Biochemist: The target is an SKP1-like protein: MITLRSSDGEEFAVTETVAKMSQTICHMIEDDCVDGTIPLPNVNSNILRLVIEYCNKHVPNEQPADGSNASQTDKETMAKWDKEFLNVDNSTLFNIILAANYLNIEGLLDLGCQKVADKMRGKTPEQIRETFDIKNDYSPEEEEEVRRENQWAFE

The starting binder is a nanobody: ELQLVESGGGLVQAGGSLTVSCAASGRTSGILIMGWSRQAPGKERELVAGITSAGTTIYADTVKGRFTISRDNAKNTLYLQMNSLKPEDTAMYYCAAFATVGPNELELYWGQGTQVTVSG

Where does it sit?

Structural biologist: On a largely hydrophobic surface of helices and loops, including target F94, L98, V116 and F132 alongside polar N101 and D110. Every structure and binding outcome here is computed rather than measured. Numbering is sequential along each chain, not by an antibody scheme, and all mutations are in the binder.

Biochemist: T100 in CDR3 grazes target L98 and N101. Is T100Q a gain-of-affinity mutation?

Structural biologist: No, it reduces predicted affinity. Q100 rests against target L98 and the pose shifts, but the contacts don't explain the decline.

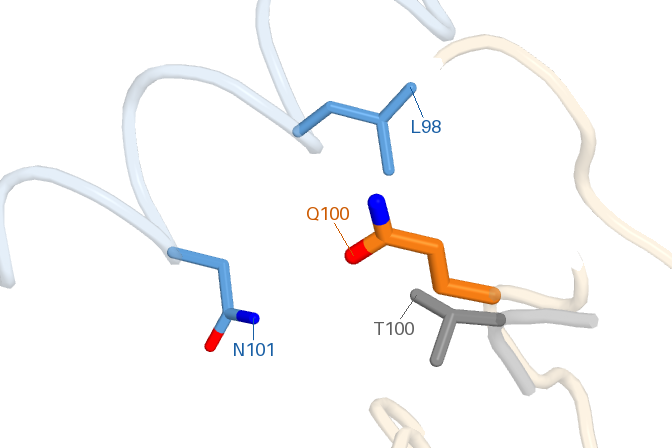
T100Q beside target L98 and N101, with the old side chain gray, the new one orange and target residues blue. Dashes in these pictures mark polar contacts in a single prediction; the description keeps to bonds found in a majority of the models.

Biochemist: S53 in CDR2 brushes target L109, and L108 in CDR3 contacts target I128. Is binding lost with S53R/L108F?

Structural biologist: No, predicted binding improves, and this becomes the parent sequence. In a shifted pose, R53 hydrogen-bonds to target N101, while F108 meets target M120, I128 and F132. Arginine's reach and better hydrophobic filling by the ring could each contribute.

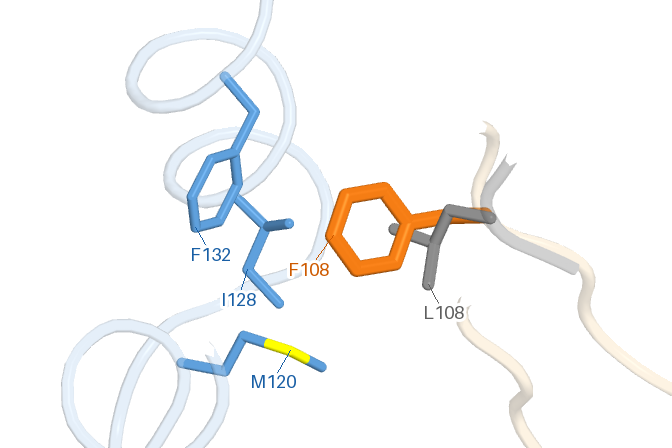
L108F with target M120, I128 and F132.

Biochemist: In CDR3, G102 makes no lasting contact and E105 skims target L98. Does G102S/E105A outperform the parent sequence?

Structural biologist: No, modelled binding is on par, so the parent stays. Both new residues only graze target L98, probably too lightly to matter.

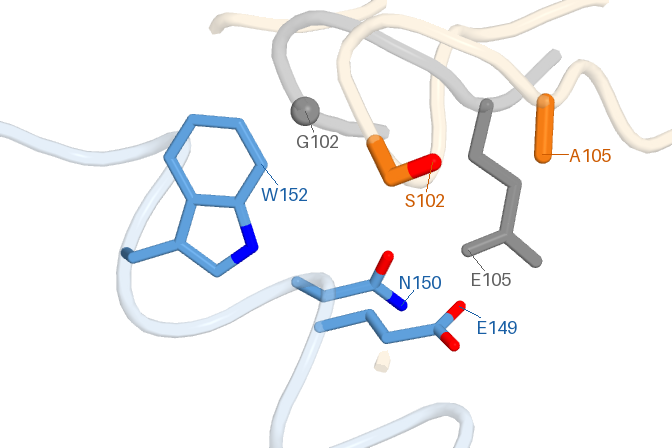
G102S/E105A with target E149, N150 and W152.

Biochemist: F108 lies against target M120, I128 and F132. Does F108Y raise affinity?

Structural biologist: No, computed affinity falls. Y108 keeps target M120 and I128 and adds a backbone hydrogen bond with R129, but loses F132. Its hydroxyl may suit this nonpolar patch poorly.

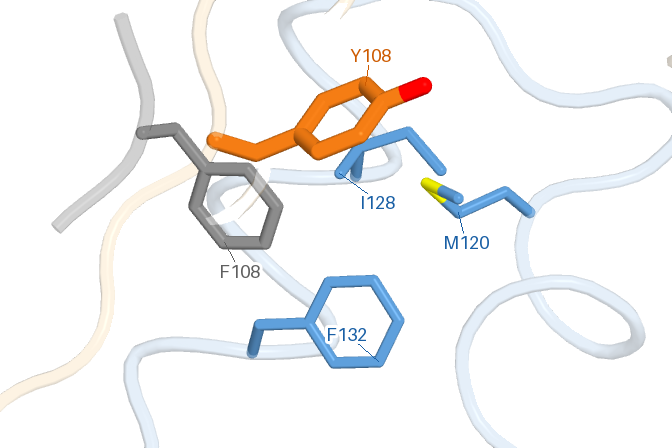
F108Y among target M120, I128 and F132.

Biochemist: T100 still grazes target L98 and N101, while E107 in CDR3 has no stable partner. Is binding lost with T100Q/E107D?

Structural biologist: No, a gain is predicted, and both mutations carry forward. Q100 contacts target L98 and hydrogen-bonds to N101. D107 forms a salt bridge with target R129 and touches I134, and binder F108 gains a backbone hydrogen bond with R129. Since T100Q alone sets the starting design back, its value seems to depend on the surrounding sequence.

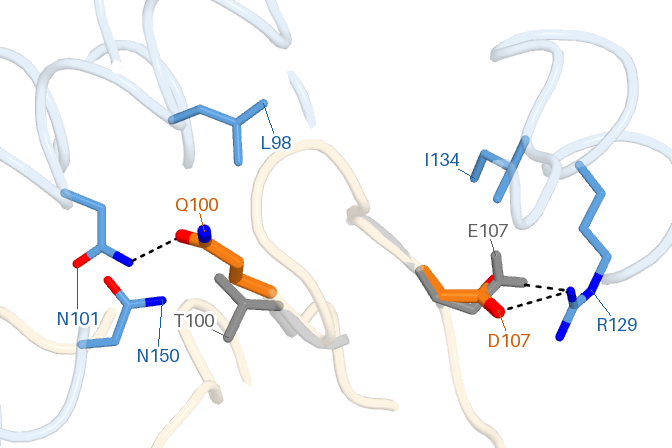
T100Q/E107D with target L98, N101, R129 and I134.

Biochemist: I58 in CDR2 contacts target Q114, and E105 brushes target L98 and Y138. Does I58F/E105F beat the parent sequence?

Structural biologist: No, predicted binding is comparable, so neither is kept. F58 additionally reaches target A117 and F105 skims target L98, while binder T52 loses target C113. These small changes may cancel.

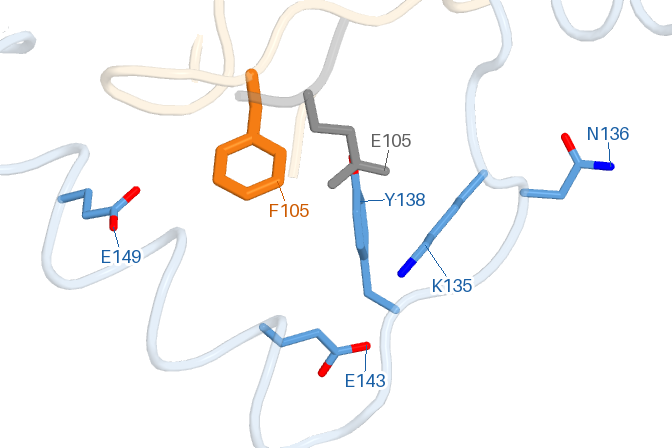
E105F near target N136, Y138 and E143.

Biochemist: In CDR3, F98 contacts target F94, I97 and V116, and L106 contacts target F94, I97 and L98. Does F98I/L106Y gain affinity?

Structural biologist: No, predicted affinity drops sharply. No reliable pose emerges, so the new contacts are unknown. Either mutation could disrupt the fit of this hydrophobic cluster.

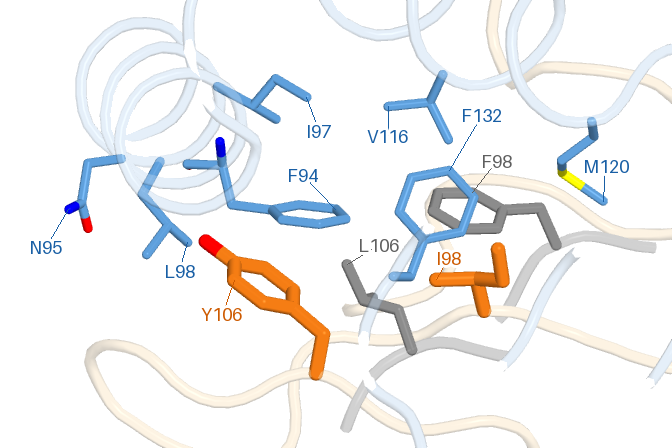
F98I/L106Y with target F94, I97, L98 and V116.

Biochemist: Is binding lost with F98R alone, replacing that ring against target F94, I97 and V116?

Structural biologist: Yes, computed binding declines steeply, and the binder cannot be placed with confidence. Burying a charge among nonpolar side chains is probably costly.

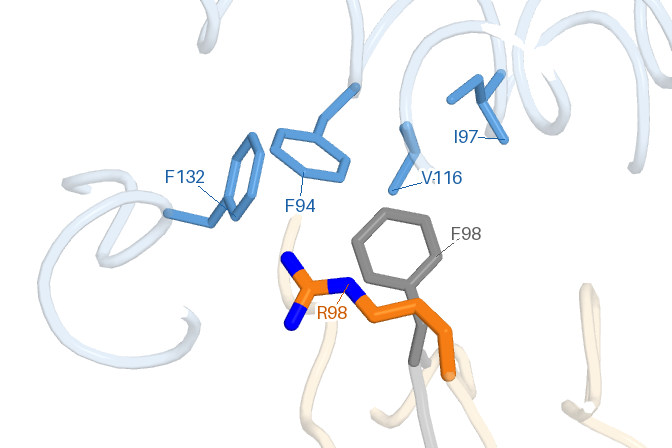
F98R with target F94, I97, V116 and F132.

Biochemist: N104 in CDR3 has a backbone hydrogen bond with target Y138, and D107 engages target R129 and I134. Does N104S/D107S outperform the parent sequence?

Structural biologist: No, it is predicted to bind about equally, and the parent stands. S104 brushes target L98, S107 has no steady partner, and binder F108 loses its bond with target R129. The salt bridge therefore looks dispensable.

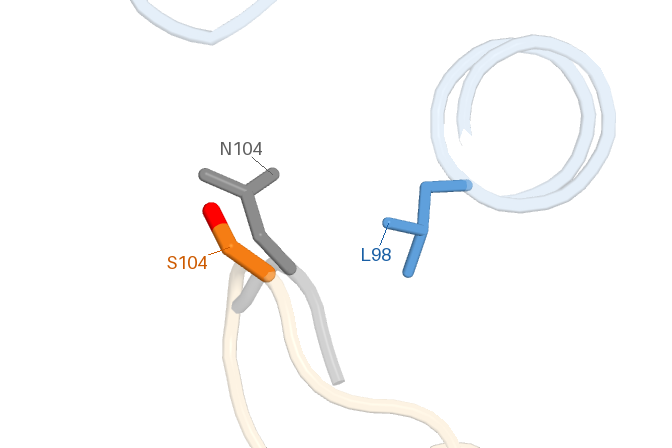
N104S beside target L98.

Biochemist: In CDR2, R53 hydrogen-bonds to target N101, while T56 bonds to target D110 and leans on Q114. Does R53S/T56N improve affinity?

Structural biologist: No, expected affinity is much lower. S53 makes no lasting contact, and N56 keeps target D110 but loses Q114. Binder I33, L47 and I58 gain contacts, while F108 loses target V116 and W110 loses target I128. The losses apparently dominate, though neither mutation can be singled out.

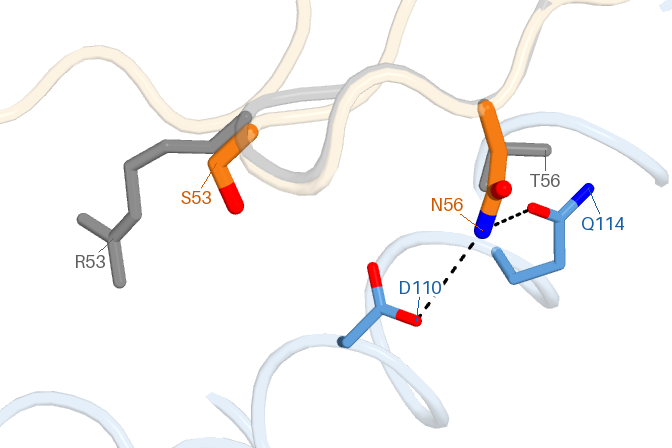
R53S/T56N with target D110 and Q114.

Biochemist: S29 in CDR1 grazes target F154, and P103 in CDR3 grazes target L98. Does S29G/P103L cost binding?

Structural biologist: No, modelled binding is preserved, though the mutant isn't adopted. G29 has no stable contact and L103 meets target N42. Both positions seem peripheral.

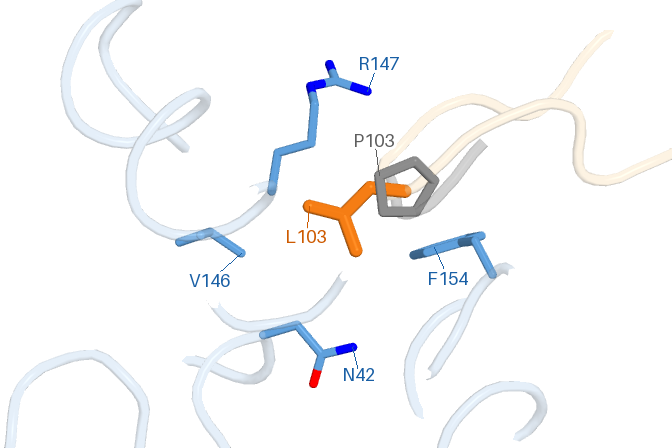
P103L with target N42, V146, R147 and F154.

Biochemist: I33 in CDR1 sits against target C113 and V116. Is it correct that I33L outperforms the parent sequence?

Structural biologist: Yes, it is predicted to bind better and becomes the parent. L33 contacts target V116 and A117, while binder F98 now reaches target C113. Moving the side chain's branch point probably lets these neighbours fit more snugly.

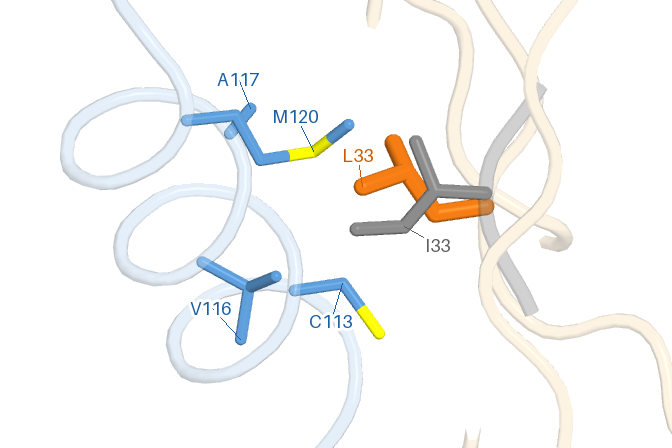
I33L among target C113, V116, A117 and M120.

Biochemist: E105 skims target L98, N136 and Y138, and L106 nestles against target F94, I97 and L98. Does E105L/L106W gain affinity?

Structural biologist: No, it reduces computed affinity. L105 meets target Y138 and V146, W106 trades target I97 for F132, and binder F98 loses target C113. Tryptophan may be too bulky, although its effect isn't isolated.

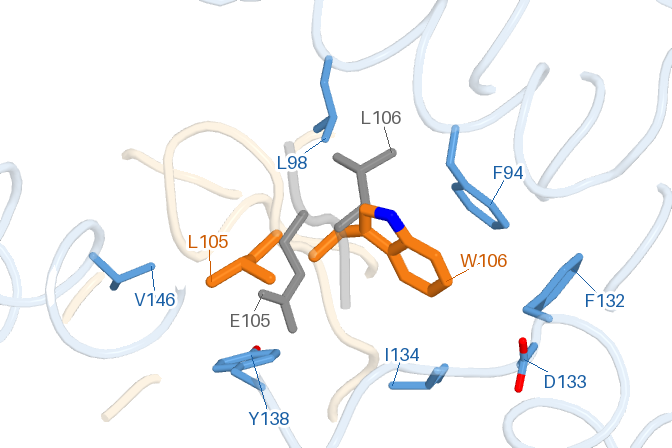
E105L/L106W with target F94, L98, F132, Y138 and V146.

Biochemist: L106 has those same partners, while F108 contacts target V116, M120, I128, F132 and I134 and bonds with R129. Is binding lost with L106Y/F108L?

Structural biologist: Yes, predicted binding declines greatly. Y106 retains only target F94, L108 only target I128 and F132, and binder F98 loses target C113 and V116. Poorer packing across the hydrophobic surface is the likely cause.

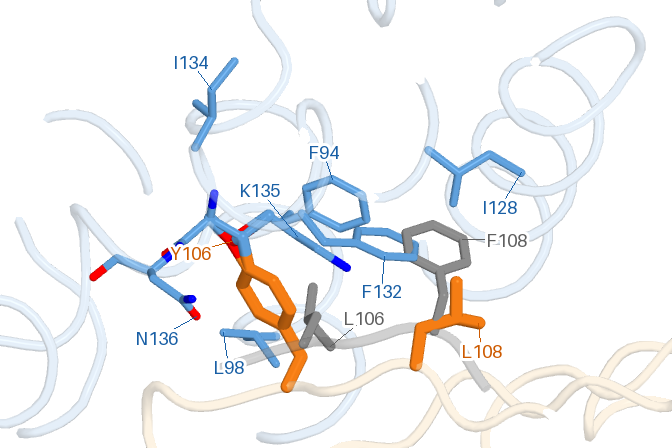
L106Y/F108L with target F94, L98, I128 and F132.

Biochemist: L32 in CDR1 rests on target L109, and P103 brushes target L98. Does L32V/P103L surpass the parent sequence?

Structural biologist: No, it is predicted to underperform. V32 adds target C113 while binder F98 loses it, and L103 grazes target N42 and L98. Since P103L is tolerated alongside S29G, suspicion falls on valine, without proof.

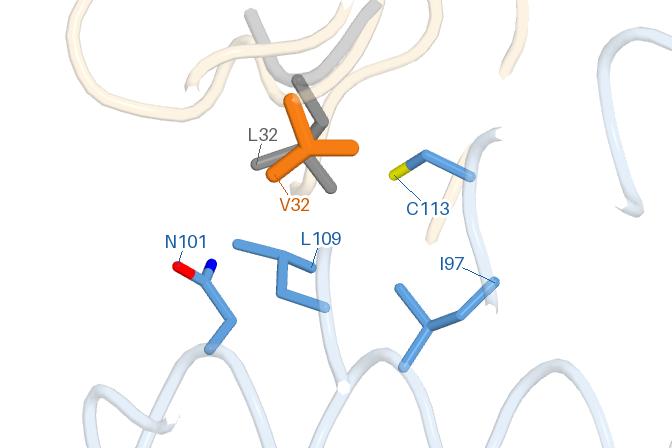
L32V with target I97, N101, L109 and C113.

Biochemist: D107 pairs with target R129, and F108 fills the patch around target M120 and F132. Does D107Y/F108E increase affinity?

Structural biologist: No, modelled affinity falls sharply. In a different pose, Y107 contacts target K135 and E143. E108 forms a salt bridge with target R129, touches I134 and bonds backbone to backbone with K135. These contacts apparently cannot replace the ring's hydrophobic packing.

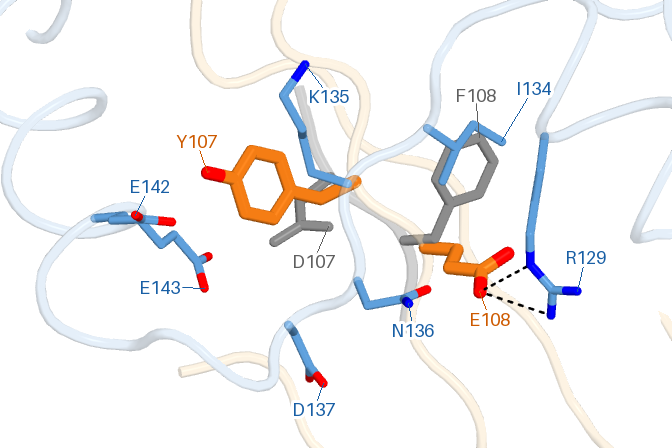
D107Y/F108E with target R129, I134, K135 and E143.

Biochemist: N104 now just grazes target L98, and L106 contacts target F94, I97 and L98. Is binding lost with N104I/L106P?

Structural biologist: Yes, a large decline is predicted. I104 meets target Y138, but P106 loses target I97. Binder F98 and Q100 also lose target C113 and N101, respectively. Proline may distort CDR3, though N104I could contribute.

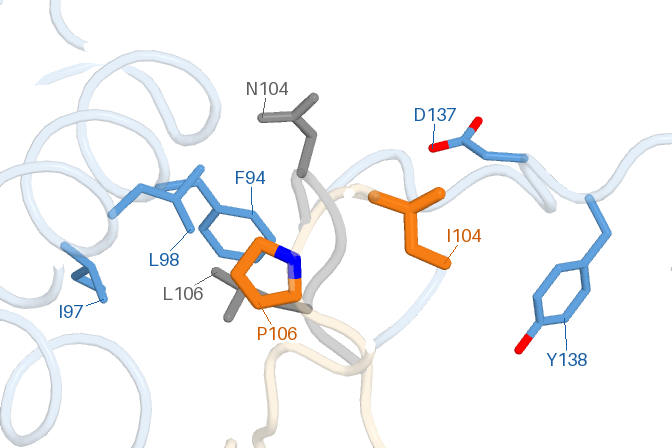
N104I/L106P with target F94, I97, L98 and Y138.

Biochemist: Which design ranks highest overall?

Structural biologist: The I33L/S53R/T100Q/E107D/L108F mutant, predicted to bind far better than the start, with a confidently modelled interface: ELQLVESGGGLVQAGGSLTVSCAASGRTSGILLMGWSRQAPGKERELVAGITRAGTTIYADTVKGRFTISRDNAKNTLYLQMNSLKPEDTAMYYCAAFAQVGPNELDFYWGQGTQVTVSG

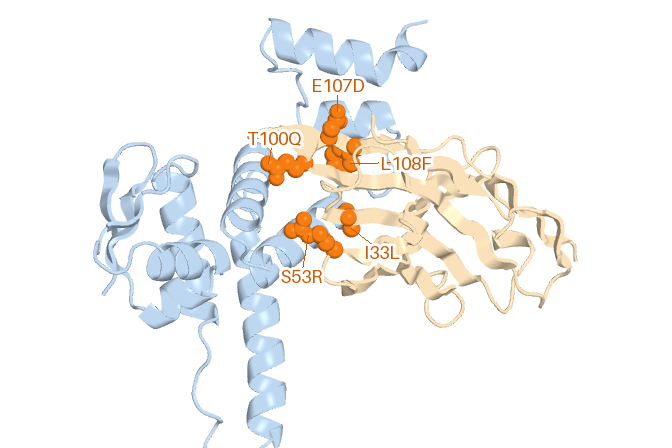
The final complex, with the target pale blue, the binder pale orange and side chains that differ from the start as orange spheres.

Biochemist: What does this target want from a binder?

Structural biologist: The predictions favor a closely fitted hydrophobic core. That means phenylalanine at binder position 98 and leucine at 106 against target F94 and I97, phenylalanine at 108 against target M120, I128 and F132, and leucine at 33 against target V116 and A117. Leucine may also be preferable at 32.

Around that core, they favor hydrogen-bonding side chains: binder R53 and Q100 toward target N101, and binder T52 and T56 toward target D110, although their individual contributions are unresolved. Binder positions 102 to 105 and 107 appear more forgiving.

They disfavor arginine at 98 and tyrosine at 108 and, judging from paired mutations, smaller or charged residues at 108 and aromatics or proline at 106. Extra contacts at the rim don't appear to repay lost packing in the core.